# Substitutions in a minibinder against a Xylariales MYND-type domain-containing protein

The starting design is a 71-residue minibinder that lays its strands against a MYND-type domain-containing protein from Xylariales. All structures and binding effects described here are computed, not measured.

Target sequence, possibly one domain of the protein: MSGNEFVEVKESGINGAGRGLFATENFEPGDVVLAIGRPQVAELDMDRLKDTCAWCFQRGATDPTERAYSASMGLPTGFIEVKTCTGCHKVSYCSKKCQARAWKAEHKYECKVLAPSDRPDLPDVVRAVIKLLGRLKAEGNKDERMKDILSFRPFAPGGKGLEDFSRQNKKLFDDFSMLAFAAWKYTGEPKIEGVDSHTVAKAFLFNVRIRSPGGFV

Starting design: MKLRKGDRSIILRAHSKDSLEVQLPNGQTKIVELEKDEKGEIVNSKDLDIRQLPDGSIQIKLKGILKLIVV

This is the structural model for those sequences.
């Protein structure tokens, strides 16, 4: 039978809760369930920045003990050594090819912002905002991809926007607002013609963090 | 869903009744276990969270590893 069946989205069954994705039992092993060619956001967890390629997401093995253990057990020694970007020392790549692709596509917009030696590893959503602001400053909003990203609404699920979210989830609202503020400050509060960069940072961060109903992150 | 050479593609394939194979942009794969609710339907798991957002976009989390948003 063909592998054209897709994962069906189903509500969780909890009133007011978000929708969970589930697979039907019709799939055969190997069937494509979901294919993503060009994700609008693709960010590593901050705990993976030292041991995982920031472009292809291949887990590396930078620990000599981990490599030696695999070899001693007769397991594949296919763990790939990742090396940090020499410009910022914060993100890692498994190859120069991945590094070059990442630079062209997105890393050039964050590298200088990440570079200060006293800057900690930043959460995924903060790094996504930093890249967005860097791209906006360099290229404006006329890029077709940028226009698609900025079509995200800054409103919480359920149609009443951030006001409803703030009343129901004040702690989370304040925390996410602070994260957006931090990202904006780290970029140097960029001045972008026709754009309130702080407002954009906040709107984008909320659209990345709280798009699930019920304040789920 | 037309993929191009050089795309940063992530592909989820059926692997077993309780797992998916996640193919990374370099072609390497990782098996991710799925969980079921009390009705036997697949829901969020410890390794994978897939949700459709109110604007129609899809959020995928490989928990502790990677966040993706697809429109």
């Amino acid at each position: 039978m063909s592998g054209n069946e897709f994962v069906e989205v189903k509500e969780s069954g909890i009133n007011g809760a978000g929708r969970g994705l589930f697979a039907t039992e019709n799939f055969e092993p190997g069937d494509v369930v979901l294919a993503i060619g060009r994700p609008q956001v693709a960010e590593l967890d901050m705990d993976r920045l030292k041991d995982t390629c920031a472009w292809c997401f291949q887990r590396g093995a930078t620990d000599p003990t981990e490599r030696a253990y695999s070899a001693s057990m007769g397991l594949p020694t296919g763990f790939i050594e990742v090396k940090t970007c020499t410009g910022c020392h914060k993100v890692s790549y498994c190859s120069k090819k991945c590094q070059a692709r990442a630079w062209k596509a997105e890393h050039k917009y964050e590298c200088k912002v990440l570079a200060p030696s006293d800057r900690p590893d930043l959460p995924d959503v903060v790094r996504a905002v930093i890249k967005l602001l860097g791209r906006l400053k360099a290229e404006g909003n006329k890029d077709e991809r940028m226009k698609d990203i900025l079509s995200f609404r800054p409103f919480a699920p359920g149609g009443k926007g951030l006001e409803d979210f703030s009343r129901q989830n004040k702690k989370l609202f304040d925390d996410f607002s602070m994260l957006a503020f931090a990202a904006w400050k780290y970029t140097g509060e960029p001045k972008i013609e026709g754009v309130d960069s702080h407002t954009v940072a906040k709107a984008f961060l909320f659209n990345v963090r709280i798009r699930s109903p019920g304040g789920f992150v | 869903m037309k993929l191009r050479k050089g795309d940063r593609s992530i592909i989820l394939r059926a692997h077993s009744k309780d797992s998916l194979e996640v193919q990374l942009p370099n072609g390497q794969t990782k098996i991710v276990e799925l969980e079921k609710d009390e009705k036997g339907e697949i829901v969020n798991s410890k390794d994978l969270d897939i949700r459709q957002l109110p604007d129609g976009s899809i959020q995928i989390k490989l928990k502790g590893i990677l966040k993706l948003i697809v429109v």

Two binder strands form backbone hydrogen bonds with the target. In strand 1, I10, L12 and A14 follow the target from I36 back to G30. In strand 6, I65, K67 and I69 follow it from D45 back to Q40. Binder loop residues R8, P25 and N26 gather around target W55, C56 and F57, while binder D55 forms a salt bridge with target R211. Each variant below makes one binder substitution in the running best, initially the starting design.

## 1. N26D

The loop substitution N26D is predicted to destabilize the complex. Aspartate still rests against target C56 but loses the asparagine's hydrogen bond to target Q58. A neutral amide, which can donate hydrogen bonds as well as accept them, probably suits this site better than a carboxylate.

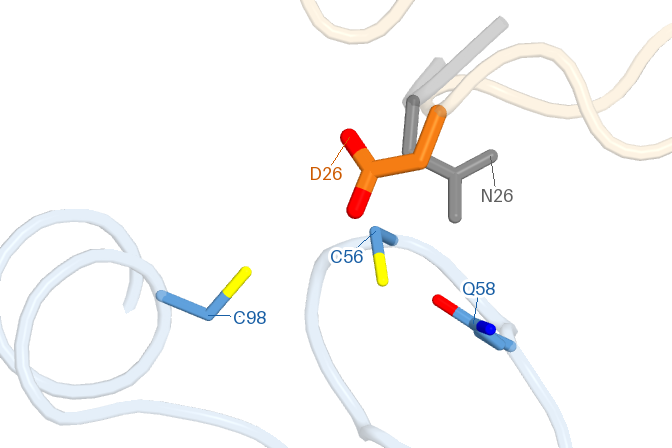
N26D beside target C56, Q58 and C98, with the old side chain gray, the new one orange and target residues blue. In every panel, a dashed line is a polar contact in that particular model; only those that persist from model to model count as bonds in the text.

## 2. S9G

With S9G, computed binding goes down sharply. Either loop residue only grazes target I36 and G37, but binder I10 and L24 both lose their packing against target F57, and new contacts elsewhere do not compensate. Glycine may make the loop leading into strand 1 too flexible.

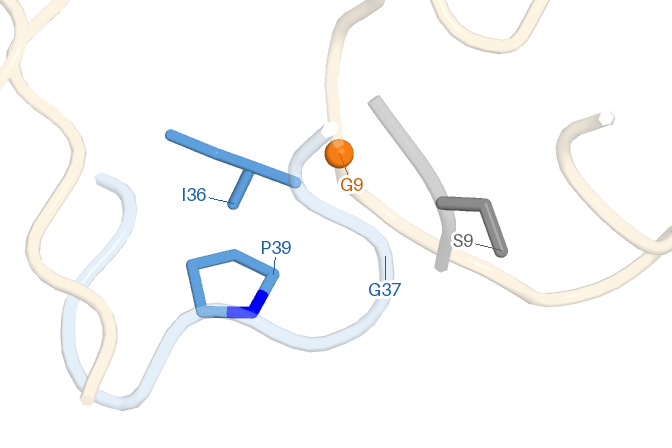
S9G with target I36, G37 and P39.

## 3. G64M

Computed binding goes down with G64M, in the loop before strand 6. The backbone hydrogen bond to target R48 persists, and binder R51 gains one to the backbone of target R19. These contacts do not explain the loss; the loop may need a conformation that glycine adopts more easily.

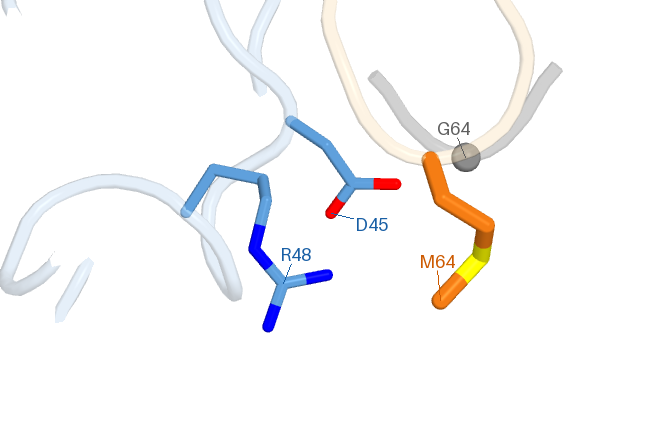
G64M near target D45 and R48.

## 4. R51E

Reversing a charge in strand 4 with R51E leaves computed binding about the same. Arginine only brushes target G18 and L21, whereas glutamate lies against target R211. The opposite charges bring no evident benefit, and the starting design remains the running best.

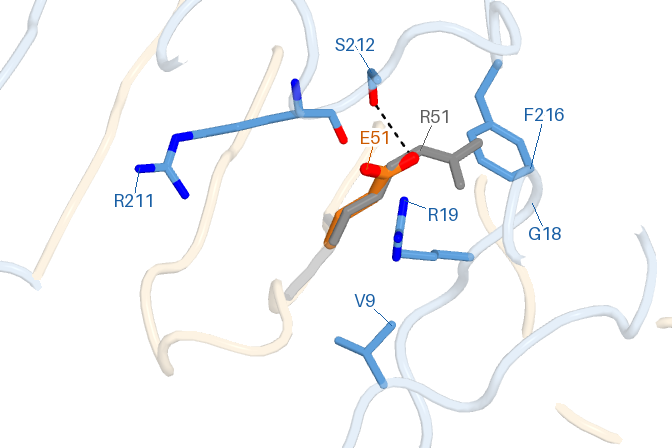
R51E among target residues including G18, R19 and R211.

## 5. D55N

D55N is predicted to stabilize the complex and becomes the running best. This loop residue gives up its salt bridge with target R211 and settles against target F152. A neutral amide is generally easier to remove from water than a carboxylate, which may favor it beside an aromatic ring. N55 is carried forward.

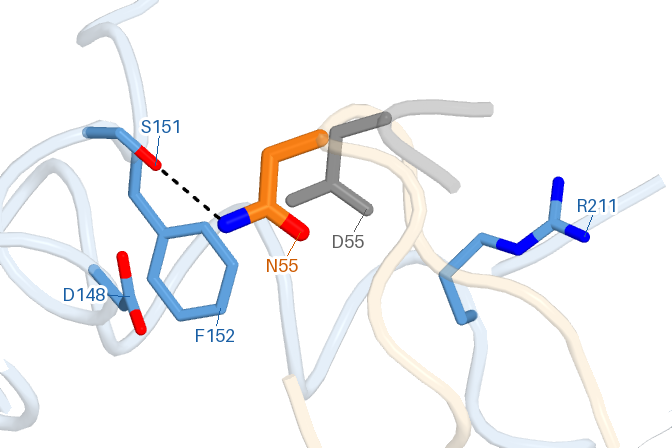
D55N with target D148, S151, F152 and R211.

## 6. A14K

A14K, in strand 1, makes little difference to computed binding. Lysine keeps the backbone bonds to target G30 and D31, hydrogen-bonds to target T24 and the F27 backbone, and lies along target F27 to P29. The cost of ordering a long side chain may offset these additions, and alanine stays.

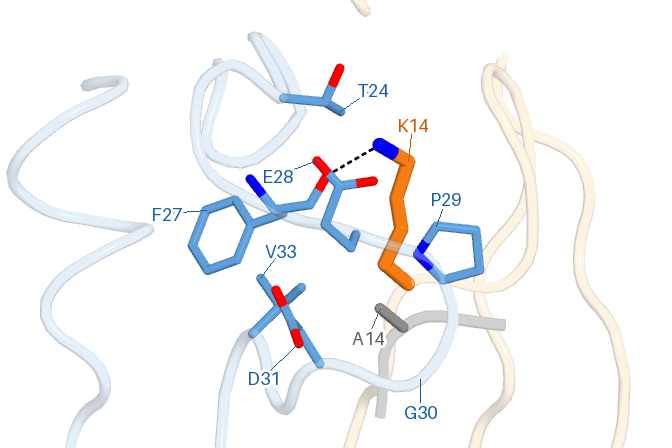
A14K beside target T24, F27, E28, P29, G30 and D31.

## 7. Q59F

The Q59F variant is predicted neither to stabilize nor to destabilize the complex appreciably. In strand 5, phenylalanine turns a glancing contact with target V208 into hydrophobic packing. That patch may be too small to reward a large ring, and the substitution is dropped.

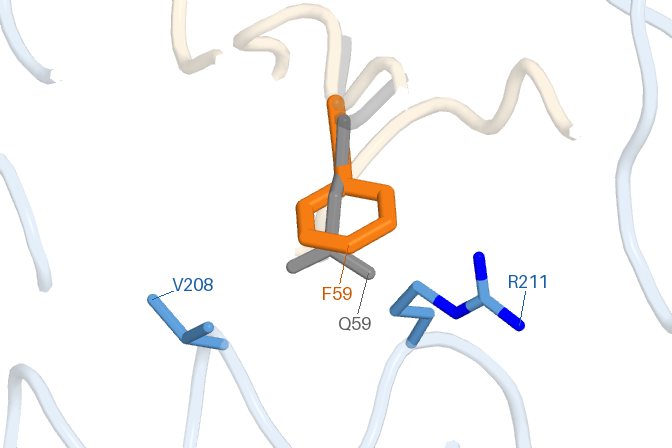
Q59F near target V208 and R211.

## 8. I69V

Computed binding holds steady when I69V shortens a side chain in strand 6. Valine loses contact with target V208 but retains the packing against target V41 and the backbone bonds to target Q40 and V41. Those retained interactions seem to matter more than the extra reach. The running best keeps isoleucine.

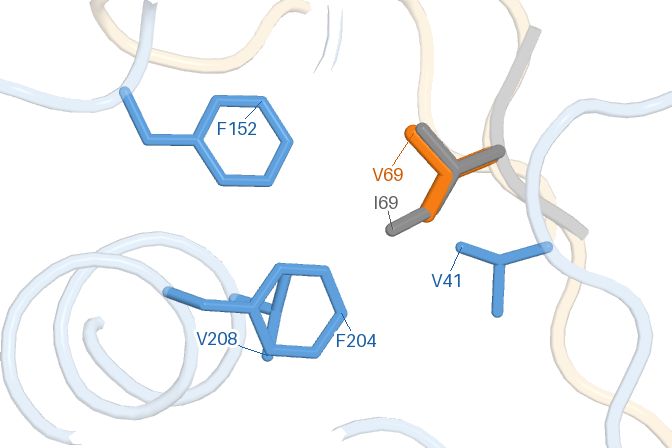
I69V with target V41, F152, F204 and V208.

## 9. R4W

R4W has no clear effect on computed binding and is not kept. It removes a positive loop charge from beside target R38, but tryptophan finds no lasting partner. Elsewhere, binder M1 leaves target A35 and binder V70 meets target P39. Any repulsion relieved is probably modest.

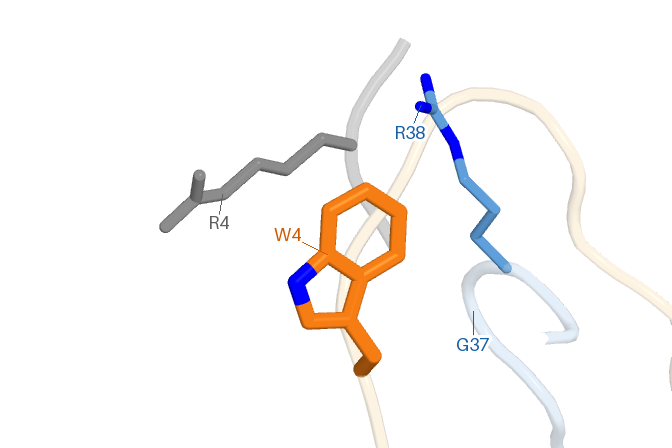
R4W near target G37 and R38, with the old binder overlaid on the new pose.

## 10. R8Y

Placing tyrosine in the loop before strand 1, R8Y, is predicted to destabilize the complex. Arginine pairs its backbone with target G37, hydrogen-bonds to the backbone of target A54 and W55, and forms a salt bridge with target E106. Tyrosine preserves the packing against target W55 and F57 and adds target P39 and A42, but the polar interactions vanish and the binder shifts. Packing alone apparently cannot replace them.

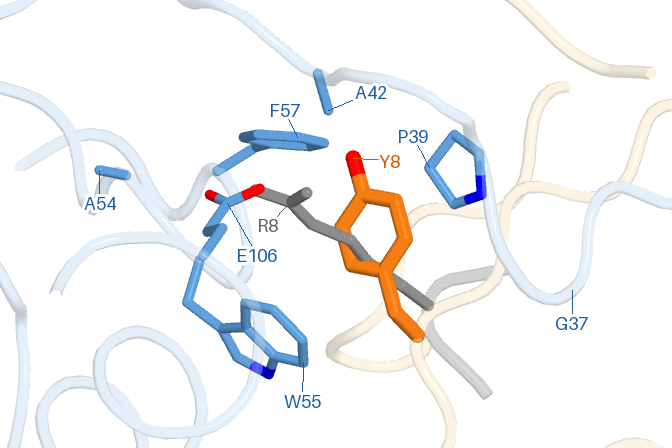
R8Y among target G37, P39, A42, A54, W55, F57 and E106.

## 11. L3N

After L3N, computed binding is essentially unchanged, so leucine stays. It only skims target G37 from the N-terminal loop, and asparagine makes no persistent contact, suggesting there is little to lose here. A new salt bridge between binder E41 and target R19 brings no net gain.

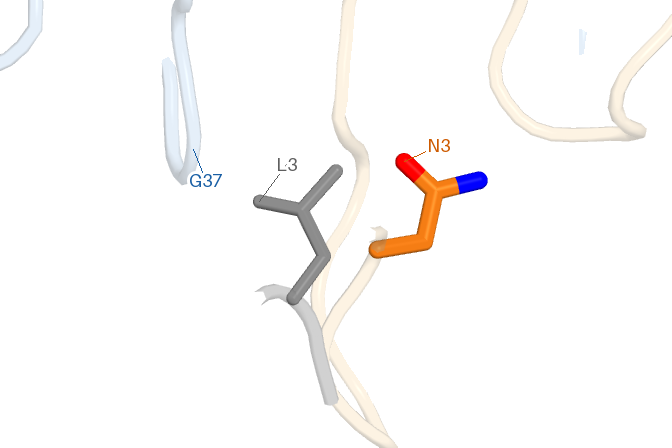
L3N beside target G37.

## 12. R51I

R51I is predicted to be roughly neutral and is not adopted. In the running best, arginine lies against target R211, and isoleucine does the same. Together with R51E, this suggests that the position is fairly indifferent to charge: positive, negative and hydrophobic side chains fare similarly.

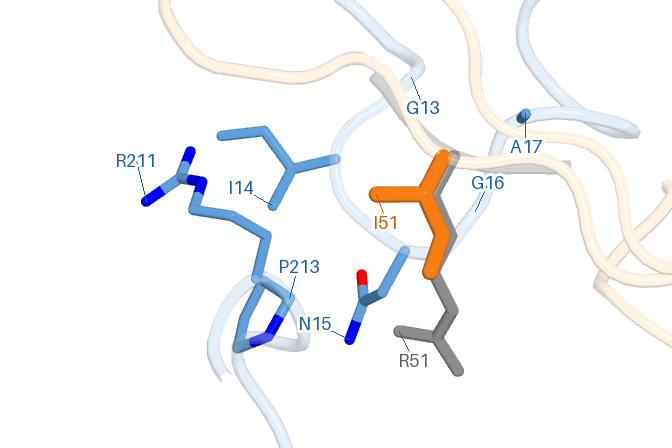
R51I with target G13 to A17, R211 and P213.

## 13. L68P

Introducing proline into strand 6 with L68P sends computed binding down. The leucine's packing against target P39 and A42 disappears, neighboring binder I69 loses its backbone bond to target Q40, and the binder changes position. Proline restricts the backbone and lacks an amide hydrogen, so it probably distorts the strand as well as removing a hydrophobic contact.

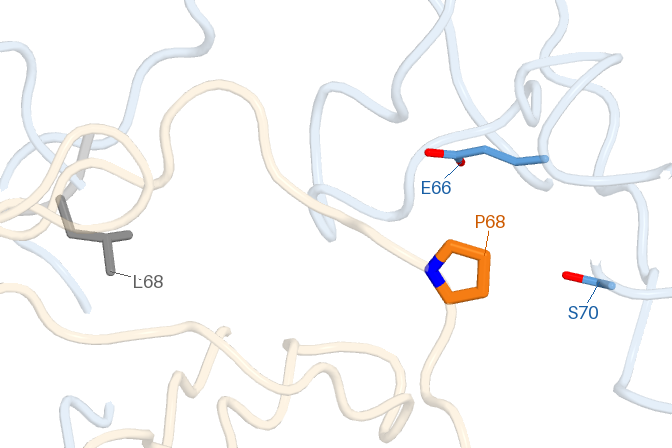
L68P with target E66 and S70, the old binder superimposed on the new pose.

## 14. P25K

P25K is predicted to destabilize the complex. The loop proline nestles against target C56 and F57, whereas lysine loses both contacts and brings a positive charge near target R101. Binder N26 also parts from target C56. Lost packing and charge repulsion are both plausible causes.

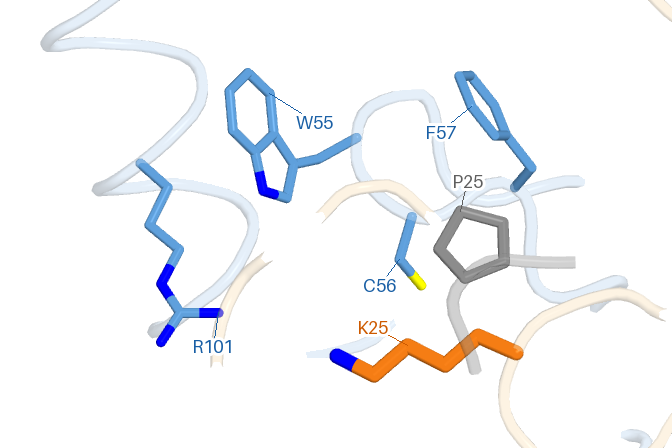
P25K near target W55, C56, F57 and R101.

## 15. R8P

Computed binding goes down steeply with R8P. Of the arginine's contacts, only packing against target W55 survives, and binder N26 loses target C56. Like tyrosine, proline gives up the hydrogen bonds and salt bridge. It also loses target F57 and constrains the loop, which may explain the larger penalty.

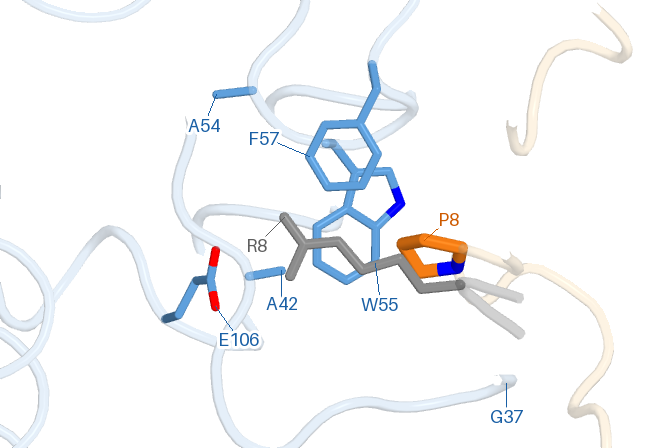
R8P with target G37, A42, A54, W55, F57 and E106.

## 16. I50L

Exchanging isomers in strand 4, I50L, leaves computed binding about level. Both side chains contact target L21, so this hydrophobic site appears to accept either branching pattern. Isoleucine remains in the running best.

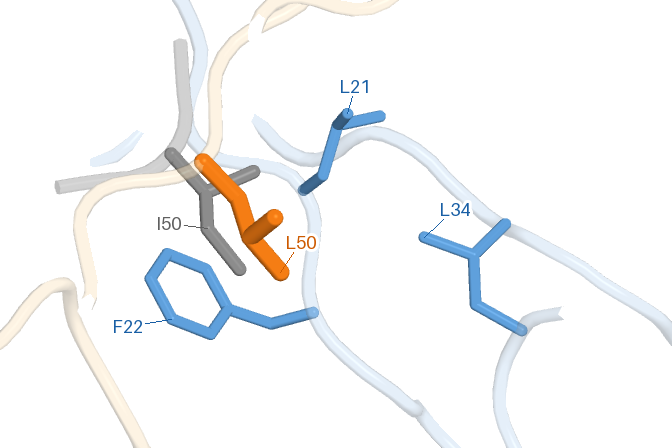
I50L beside target L21, F22 and L34.

## 17. L12F

With L12F in strand 1, computed binding goes up, and the variant becomes the running best. Phenylalanine keeps the backbone bonds to target V33 and L34 and the packing against L34. Elsewhere, binder I42 meets target F22 and binder L66 meets target A42. The ring may fill this hydrophobic site more completely, although its unchanged partners leave the cause uncertain. The I42 contact also appears with A14K and L3N, without a net benefit.

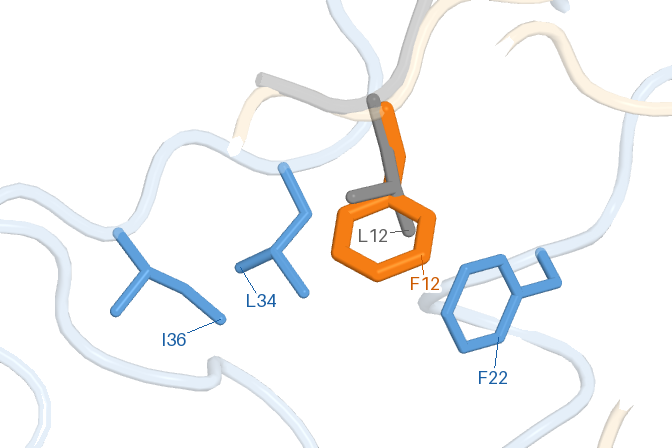
L12F among target F22, L34 and I36.

## 18. Q52K

Q52K, in strand 4, produces no appreciable change in computed binding and is not retained. Neither side chain has a steady target partner, which probably explains the tolerance. Some other contacts rearrange, including loss of the salt bridge between binder K36 and target E25.

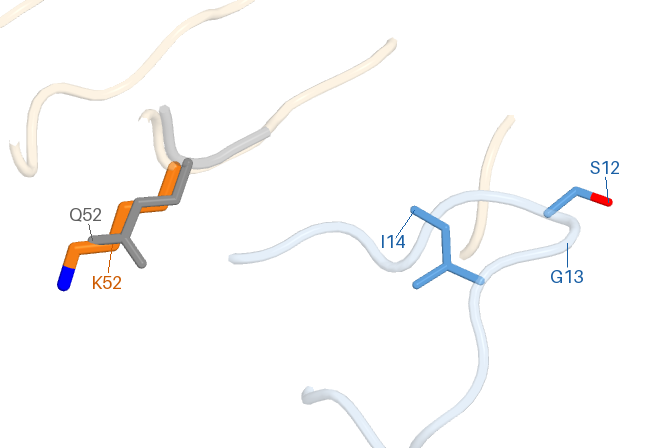
Q52K near target S12, G13 and I14.

## The final design and what the target favors

The best design overall carries D55N and L12F. It is predicted to bind better than the starting design, and its interface is modelled with confidence.

Final design: MKLRKGDRSIIFRAHSKDSLEVQLPNGQTKIVELEKDEKGEIVNSKDLDIRQLPNGSIQIKLKGILKLIVV

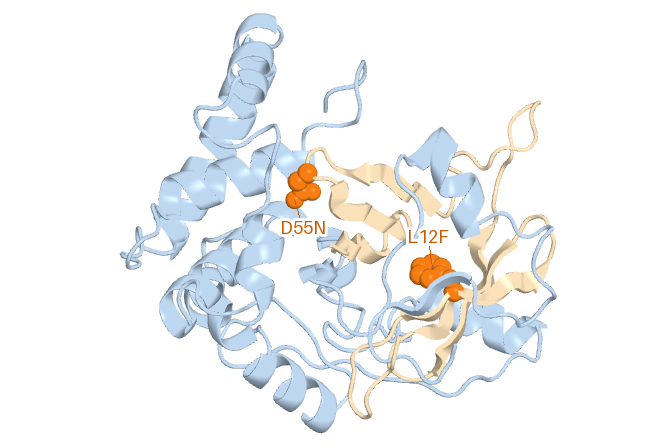
The whole final complex, with the target pale blue, the binder pale orange and the L12F and D55N side chains as orange spheres.

The predictions favor a binder that keeps strands 1 and 6 hydrogen-bonded to the target backbone and supports them with hydrophobic side chains. Phenylalanine is preferred to leucine at binder position 12, against target L34. Leucine suits position 68, against target P39 and A42, while position 69 accepts isoleucine or valine.

Around target W55 to Q58, the favored binder residues are arginine at 8 for hydrogen bonds and the salt bridge to target E106, proline at 25 for compact packing, and asparagine at 26 for its bond to target Q58. A neutral amide is also preferred at binder position 55, which in the final model contacts target F152 and hydrogen-bonds to target N207.

The predictions argue against tyrosine or proline at binder position 8, glycine at 9, lysine at 25, aspartate at 26, methionine at 64 and proline at 68. Binder positions 3, 4, 14, 50, 51, 52 and 59 tolerate the substitutions tried, but added contacts there do not by themselves raise computed binding.